Replacements in a nanobody directed at ribosomal protein S18-alanine N-acetyltransferase

The nanobody covered a surface of helix, strand and loop on ribosomal protein S18-alanine N-acetyltransferase from Acidobacteriota, where aromatic side chains lay beside acidic and basic ones. All structures and changes in binding came from computation, not from experiment.

Target sequence (possibly a single domain): MKIRQFSTEDVNSLLAIQVKCPAAAGWLDSDYVRLAGYPGGMILVAELETMDPPKVLGFAAFHRVIDEADLGNIAVDPAHQRQGIGRALLREARRRLQAAGAKRVFLEVRESNHSALQLYYSLGFGLQTRRKEYYRDPVEDALVLCWELFPPADLPATPL

Starting nanobody: QVQLQESGGGLVEAGGSLRLSCLGSGLITGFREVGWFRQAPGKEREFVASIKVFFPKTNYADSVKGRFTISRDNAKNTVYLQMSSLKPEDTAVYYCAGDNTGEYSVWGQGTQVTVSS

Modelled complex:
Amino acid sequence: MKIRQFSTEDVNSLLAIQVKCPAAAGWLDSDYVRLAGYPGGMILVAELETMDPPKVLGFAAFHRVIDEADLGNIAVDPAHQRQGIGRALLREARRRLQAAGAKRVFLEVRESNHSALQLYYSLGFGLQTRRKEYYRDPVEDALVLCWELFPPADLPATPL
Amino acid sequence: QVQLQESGGGLVEAGGSLRLSCLGSGLITGFREVGWFRQAPGKEREFVASIKVFFPKTNYADSVKGRFTISRDNAKNTVYLQMSSLKPEDTAVYYCAGDNTGEYSVWGQGTQVTVSS
């Protein structure tokens, strides 16, 4: 499996995955293309390169302003979920965002999205705040999570 | 540092419409998200609507859903709140705010909206 940057030929693959993922944001094809064109826009795709043609298995879409980034959409094909693809996308995103000067990554997630929360907390995201009634259809609060990409060097793991 | 300025408030009859504008003194593309909030006398400030600057994401409080529309025009460096079917309970000072740090940290001075019955 390979993590690479989005190209415009990937749009239909991203939309096909998005349609299968109720928790993913419902973006249009033009939204992906527009984001990729912004300074600081970054879309990563996970590709099963052993297939011919290679198959896109998942994606994650970000935007960075100065030293802070925002995760706007992430989805993994349901047929390939729970195989570490979401984790691989986020680890590669961290590496690229760190190299670009980002210190923090923010996201909003439905408080009922337990599988996404497990993934994010396991990577070191922490709860920043709650936004009341942030989501609609249905109405639900968002948890705002923050990923500190350069935690203090002397901050120990907390085993207790 | 970027400052935000609201305009477009005023007095309107119930059932009427207003459009609020939120203009940045610097580029609003320095924020991840811009939101509208309101505060009626003697009440706590409440969320109204928000829009991501770089993603196609808008959010609305339940009390305004279907009546208010948030939008942005990056070329004009402006975020709008189109308010329709206004009710007396929409009477408040309306604030726009920018989020750059995971919290809304930059706030406008507010614009008064008064809806008469």
């Amino acid at each position: 499996m390979k993590i690479r940057q989005f190209s415009t030929e990937d749009v239909n693959s991203l939309l096909a995955i998005q349609v299968k993922c109720p928790a993913a944001a419902g973006w249009l094809d033009s939204d992906y293309v527009r984001l990729a064109g912004y300074p600081g826009g970054m879309i990563l795709v996970a590709e099963l390169e052993t297939m011919d043609p290679p198959k896109v298995l998942g994606f994650a879409a970000f935007h960075r302003v100065i030293d802070e980034a925002d995760l706007g959409n992430i989805a993994v094909d349901p047929a390939h979920q729970r195989q570490g693809i979401g984790r691989a996308l986020l680890r590669e995103a961290r590496r690229r965002l760190q190299a670009a000067g980002a210190k923090r990554v923010f996201l909003e997630v439905r408080e009922s999205n337990h599988s996404a929360l497990q993934l994010y907390y396991s990577l070191g995201f922490g709860l920043q705040t709650r936004r009341k009634e942030y989501y609609r259809d249905p109405v639900e609060d968002a948890l705002v999570l923050c990923w500190e990409l350069f935690p203090p060097a002397d901050l120990p793991a907390t085993p207790l | 540092q970027v400052q935000l300025q609201e305009s477009g408030g005023g007095l309107v009859e119930a059932g009427g419409s207003l459009r609020l504008s939120c203009l940045g003194s610097g580029l609003i593309t320095g924020f991840r998200e811009v939101g509208w909030f309101r505060q009626a006398p003697g009440k706590e400030r409440e969320f109204v609507a928000s829009i991501k600057v770089f993603f196609p994401k808008t959010n609305y409080a339940d009390s305004v859903k279907g009546r208010f529309t948030i939008s942005r025009d990056n070329a004009k460096n402006t975020v709008y709140l189109q308010m329709s079917s206004l009710k007396p309970e929409d009477t408040a000072v309306y604030y726009c705010a920018g989020d750059n740090t995971g919290e809304y940290s930059v706030w406008g001075q507010g614009t008064q909206v008064t809806v008469s019955s």

Numbering is sequential along each chain, and residues belong to the nanobody unless marked as the target's. Initially, F55 of CDR2 lay against target W27, L35, F62, H63, D70, L71 and G72. R32 and K52 formed salt bridges with target D70 and E108, and E33 and D99 with target R131. Each mutant was compared with the baseline, the best design up to that point.

(1) P56Y+G102A was predicted to diminish binding sharply. In CDR2, P56 had rested on target W27 and helix residue D31, whereas tyrosine only grazed target D31 and R34. In CDR3, alanine firmed up glycine's faint contact with target F106 and V144. Losing the proline's fit may have outweighed that gain.

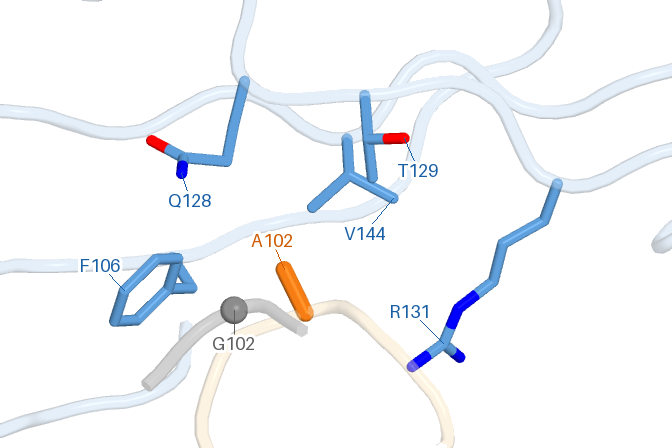
G102A near target F106, R131 and V144, with the old side chain in gray, the new in orange and target residues in blue. Dashes in these pictures mark polar contacts in a single prediction; some don't hold up in repeat predictions, and the text doesn't count them.

(2) With E33L+P56V, the modelled interaction became much weaker. Leucine in CDR1 stayed against target Y134 but gave up the hydrogen bond to it and the salt bridge to target R131. Valine lost the proline's contacts with target W27 and D31, and F54 left target Y38. The rigid proline may have been shaping CDR2, although neither replacement was tested alone.

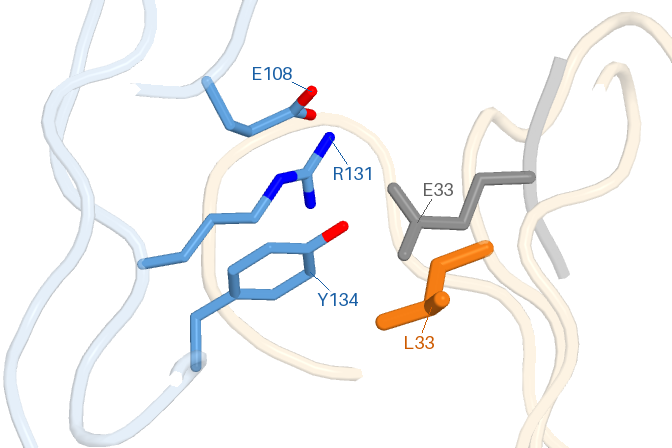
E33L with target E108, R131 and Y134.

(3) F54L+N100H+G102E was disfavored by the calculation. Leucine in CDR2 retained target Y38 and H63 and traded target V65 for L35, while histidine in CDR3, like asparagine, hardly reached the target. E102 gained a backbone hydrogen bond to target E68 and contact with target F106, but placed its negative charge near that same E68, a possible source of repulsion.

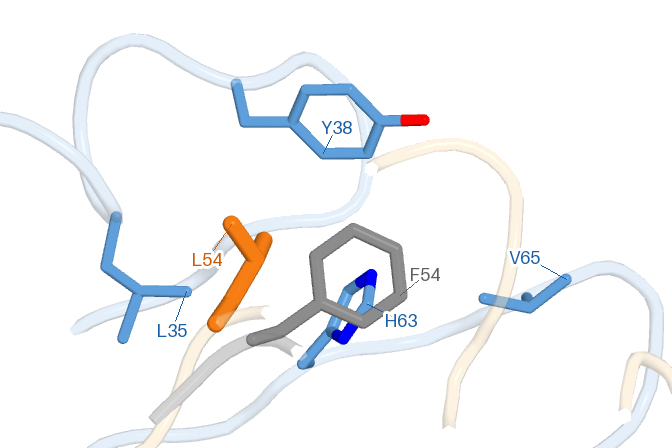
F54L with target L35, Y38, H63 and V65.

(4) F55K+N59V was predicted to impair binding severely. Lysine formed a salt bridge with target E108 and still met target W27 and G72, but abandoned the rest of the phenylalanine's site. Valine in CDR2 lay against target Y134 as asparagine had, and framework N74 gained a hydrogen bond to target Y38. A thin, charged chain was probably a poor substitute for a ring in this largely nonpolar site.

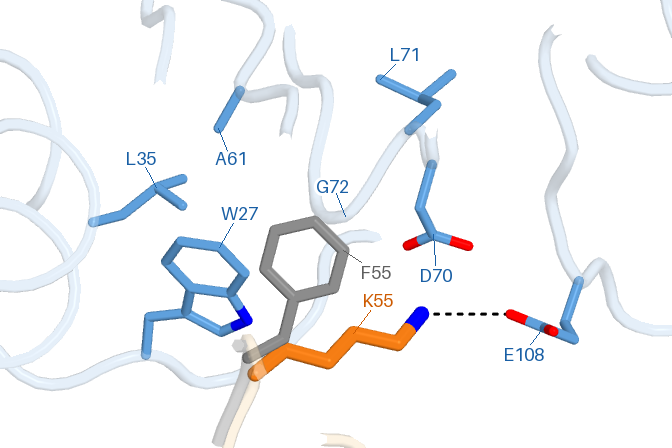
F55K with target W27, L35, D70, G72 and E108.

(5) The calculation strongly disfavored T29W+E33Y+F55K. No reliable pose emerged, so new contacts could not be assigned. The mutant lacked the F55 ring, the acid that had paired with target R131, and the small CDR1 threonine that had brushed target V65. Removal of F55 was again a plausible cause.

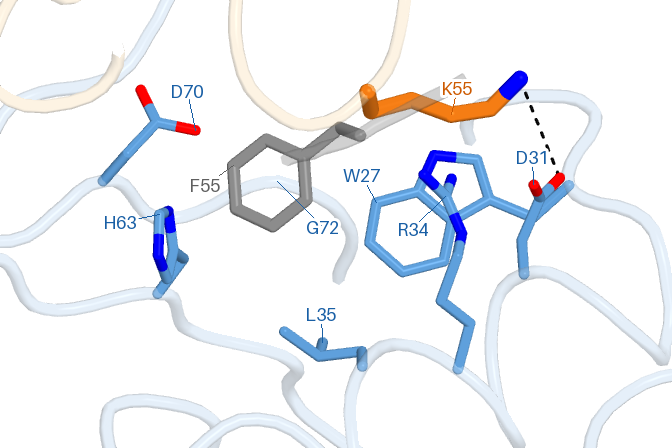
F55K with target W27, L35, H63 and D70.

(6) P56K+Y104E made the modelled interaction far weaker. Lysine left target W27 and only skimmed target D31 and R34. Glutamate in CDR3 lost tyrosine's marginal contact with target R131, although T101 settled against target E68. Aromatic, branched and basic substitutes had now all failed to reproduce the fit of P56.

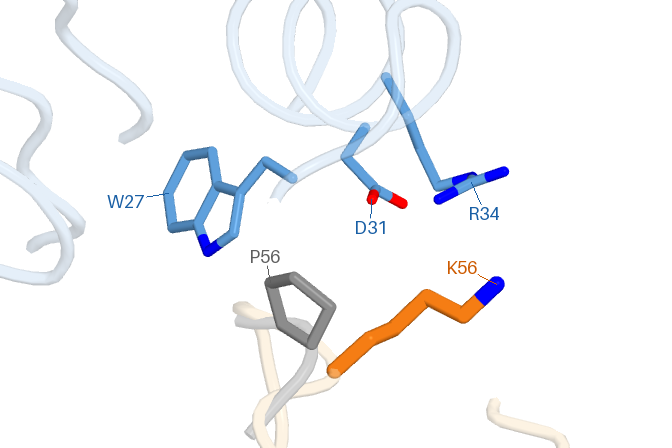
P56K with target W27, D31 and R34.

(7) G30R+N100R was predicted to boost binding. N100 had scarcely reached target strand residue E68, whereas the long, positive arginine formed a salt bridge with it. R30 in CDR1 made no persistent contact, where glycine had brushed target V65. The new charge pair was the likelier explanation, though it was not isolated. This mutant became the baseline.

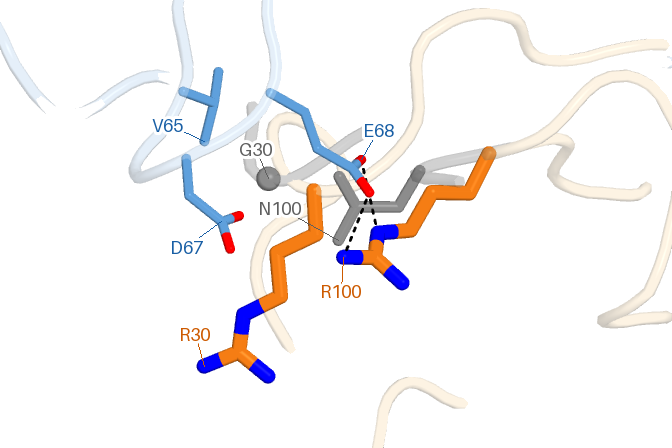
N100R and G30R with target V65, D67 and E68.

(8) F55W+G102E was heavily disfavored in the calculation. Tryptophan preserved the phenylalanine's contacts except for target L71, and E102 found no stable partner. Elsewhere, E33 lost its hold on target Y134, the Y60 backbone lost a hydrogen bond to target R136, and K52 approached the like-charged target R131. The larger ring or the added acid may have disturbed the neighboring interface.

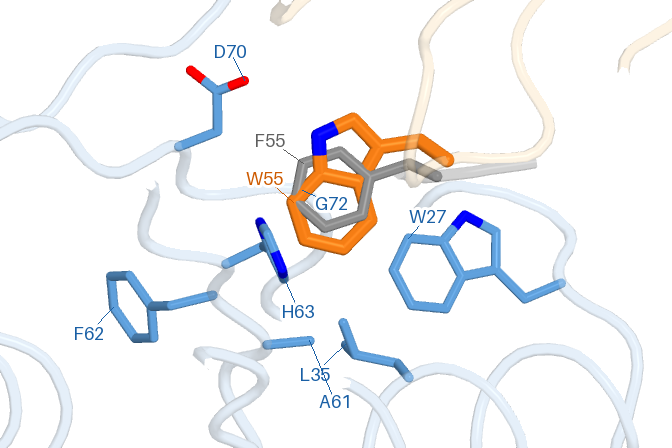
F55W with target W27, L35, F62, H63 and D70.

(9) The modelled interaction grew stronger with F54V+E103R+S105T. Valine kept target Y38 and H63 but released target V65. R30 now lay against target V65 and I66, and T29 against target Y38, suggesting that the smaller side chain made room for CDR1. In CDR3, position 103 still only brushed target T129, position 105 remained out of contact, and Y104 lost a hydrogen bond it had been making to target R131. All three replacements entered the baseline, their separate contributions unresolved.

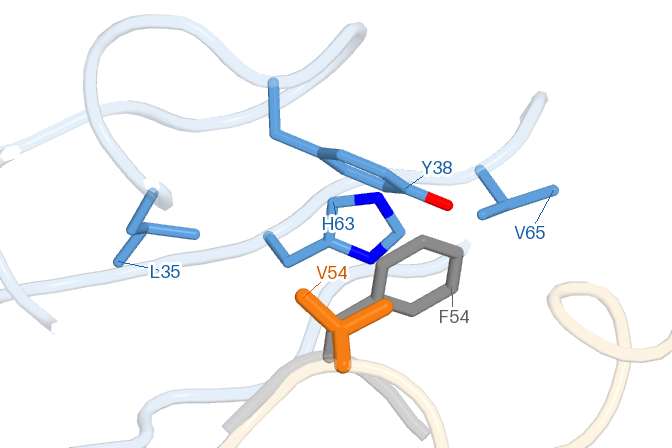
F54V with target L35, Y38, H63 and V65.

(10) T29I+R100Y was predicted to impair binding. Isoleucine added target H63 to the threonine's contact with target Y38. Tyrosine, however, forfeited the salt bridge and only grazed target E68 and F106, while T101 exchanged contact with target F106 for a backbone hydrogen bond to target Q128. The missing positive charge probably cost more than the added contacts returned.

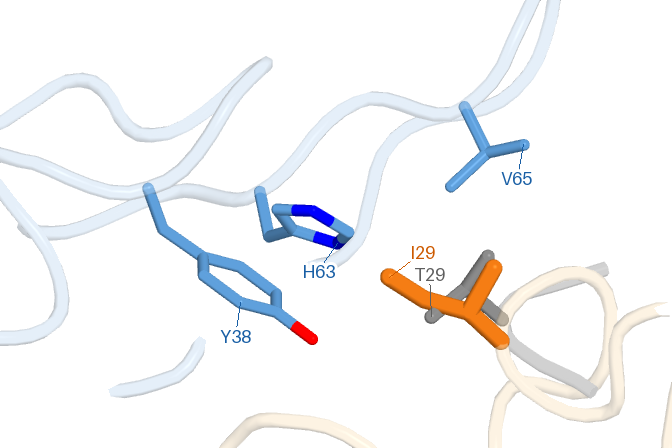
T29I with target Y38, H63 and V65.

(11) T29E+E33L was favored by the calculation. Glutamate lay against target Y38 and H63 and, unlike threonine, hydrogen-bonded to Y38. Leucine gave up the salt bridge and hydrogen bond of E33 but rested on target R131 and Y134, and removed a negative charge near target E108. K57 and N59 gained hydrogen bonds to the backbone of target Y134. Both replacements joined the baseline, which suggested that P56V had been the main liability in mutant 2.

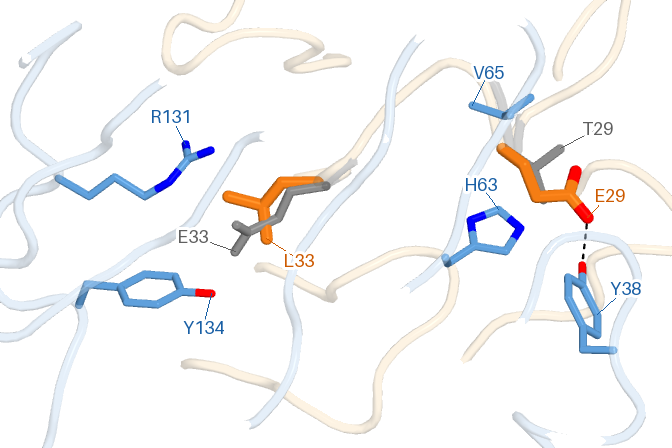
T29E and E33L with target Y38, H63, R131 and Y134.

(12) R32S+L33N weakened the modelled interaction. Serine in CDR1 lacked the reach and charge to pair with target D70 and E108, and lost contact with target F106. Asparagine only skimmed target R131 and Y134, where leucine had fitted closely. K52 also lost its salt bridge to target D70, and N59 its hydrogen bond to the target Y134 backbone. Short polar side chains appeared to leave this region underfilled.

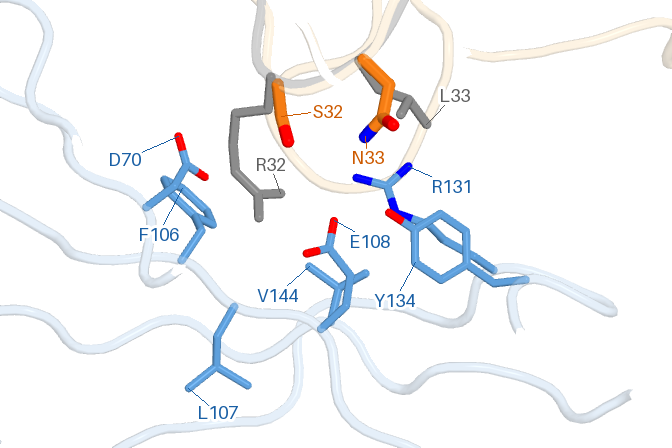
R32S and L33N with target D70, F106, E108, R131 and Y134.

(13) For P56N+G102Y, the calculation predicted greatly diminished binding. Asparagine made no lasting contact in place of the proline. Y102 engaged far more than glycine had, lying against target F106 and V144 and hydrogen-bonding to target E108 and, through the backbone, E68. Yet the nanobody shifted, breaking the R32 salt bridge to target E108 and the E29 hydrogen bond to target Y38. Either replacement could have displaced it.

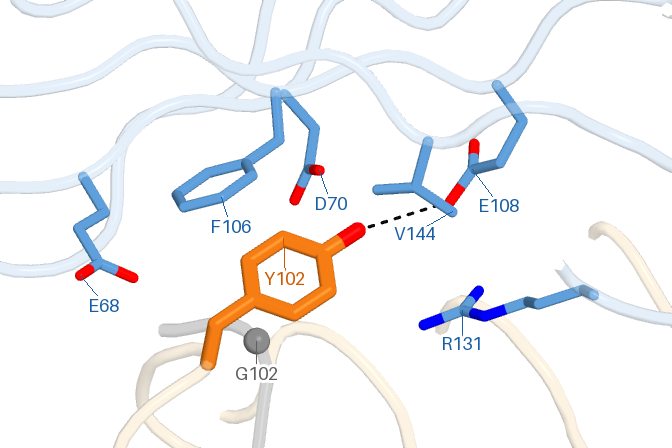
G102Y with target E68, F106, E108 and V144, the old binder overlaid on the new pose.

(14) The modelled interaction was much weaker with D99N+G102Q. Neutral asparagine in CDR3 lost the salt bridge to target R131. Glutamine reached target E68 and F106, with a backbone hydrogen bond to E68, but the pose moved. E29 left target Y38 and H63 for target P39, and I28 took its place. D99 may have been anchoring the loop, or glutamine may have crowded it.

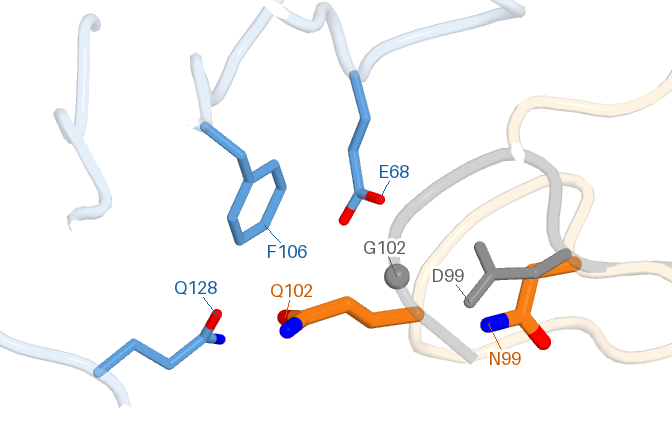
G102Q and D99N with target E68, F106 and Q128, the old binder overlaid on the new pose.

(15) R30Y+V54L+R100Y was predicted to impair binding substantially. Y30 lost the arginine's contact with target V65 and I66, and L54 kept target H63 but not Y38. Y100 hydrogen-bonded to target E68 and lay against it, without the salt bridge. E29 also left target H63, R32 no longer rested on target D70, and N74 lost its hydrogen bond to target Y38. These scattered losses could not be traced to one replacement.

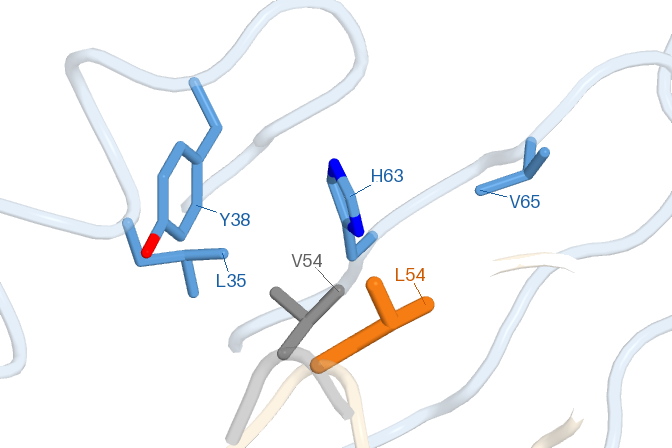
V54L with target L35, Y38, H63 and V65.

The best design overall was mutant 11, which carried T29E+G30R+E33L+F54V+N100R+E103R+S105T. Its modelled interaction was far stronger than that of the starting nanobody, and its interface was predicted with confidence.

Final nanobody: QVQLQESGGGLVEAGGSLRLSCLGSGLIERFRLVGWFRQAPGKEREFVASIKVVFPKTNYADSVKGRFTISRDNAKNTVYLQMSSLKPEDTAVYYCAGDRTGRYTVWGQGTQVTVSS

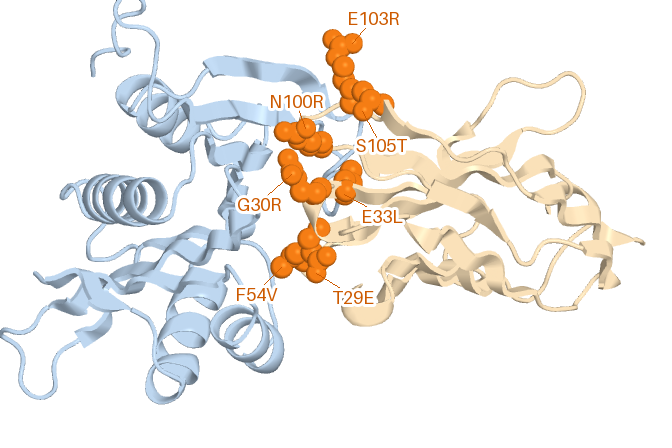
The final complex, with the target in pale blue, the binder in pale orange and side chains that differ from the start as orange spheres.

The predictions favored phenylalanine at 55 in the site lined by target W27, L35, F62 and H63, with proline at 56 against target W27 and D31. They favored complementary charges around it: R32 and K52 for target D70 and E108, R100 for target E68, and D99 for target R131. The preferred design also set a compact valine at 54 and a hydrogen-bonding glutamate at 29 against target Y38 and H63, a long arginine at 30 along target V65 and I66, and a nonpolar leucine at 33 on target R131 and Y134.

Every mutant that replaced F55, P56 or G102 was disfavored, even when it gained contacts, as were those that removed the charge at 32, 99 or 100 or put leucine at 54. Replacements always came in combination, so these preferences remain inferences, but the predictions favored avoiding such changes and adding contacts only where the existing pose could accommodate them.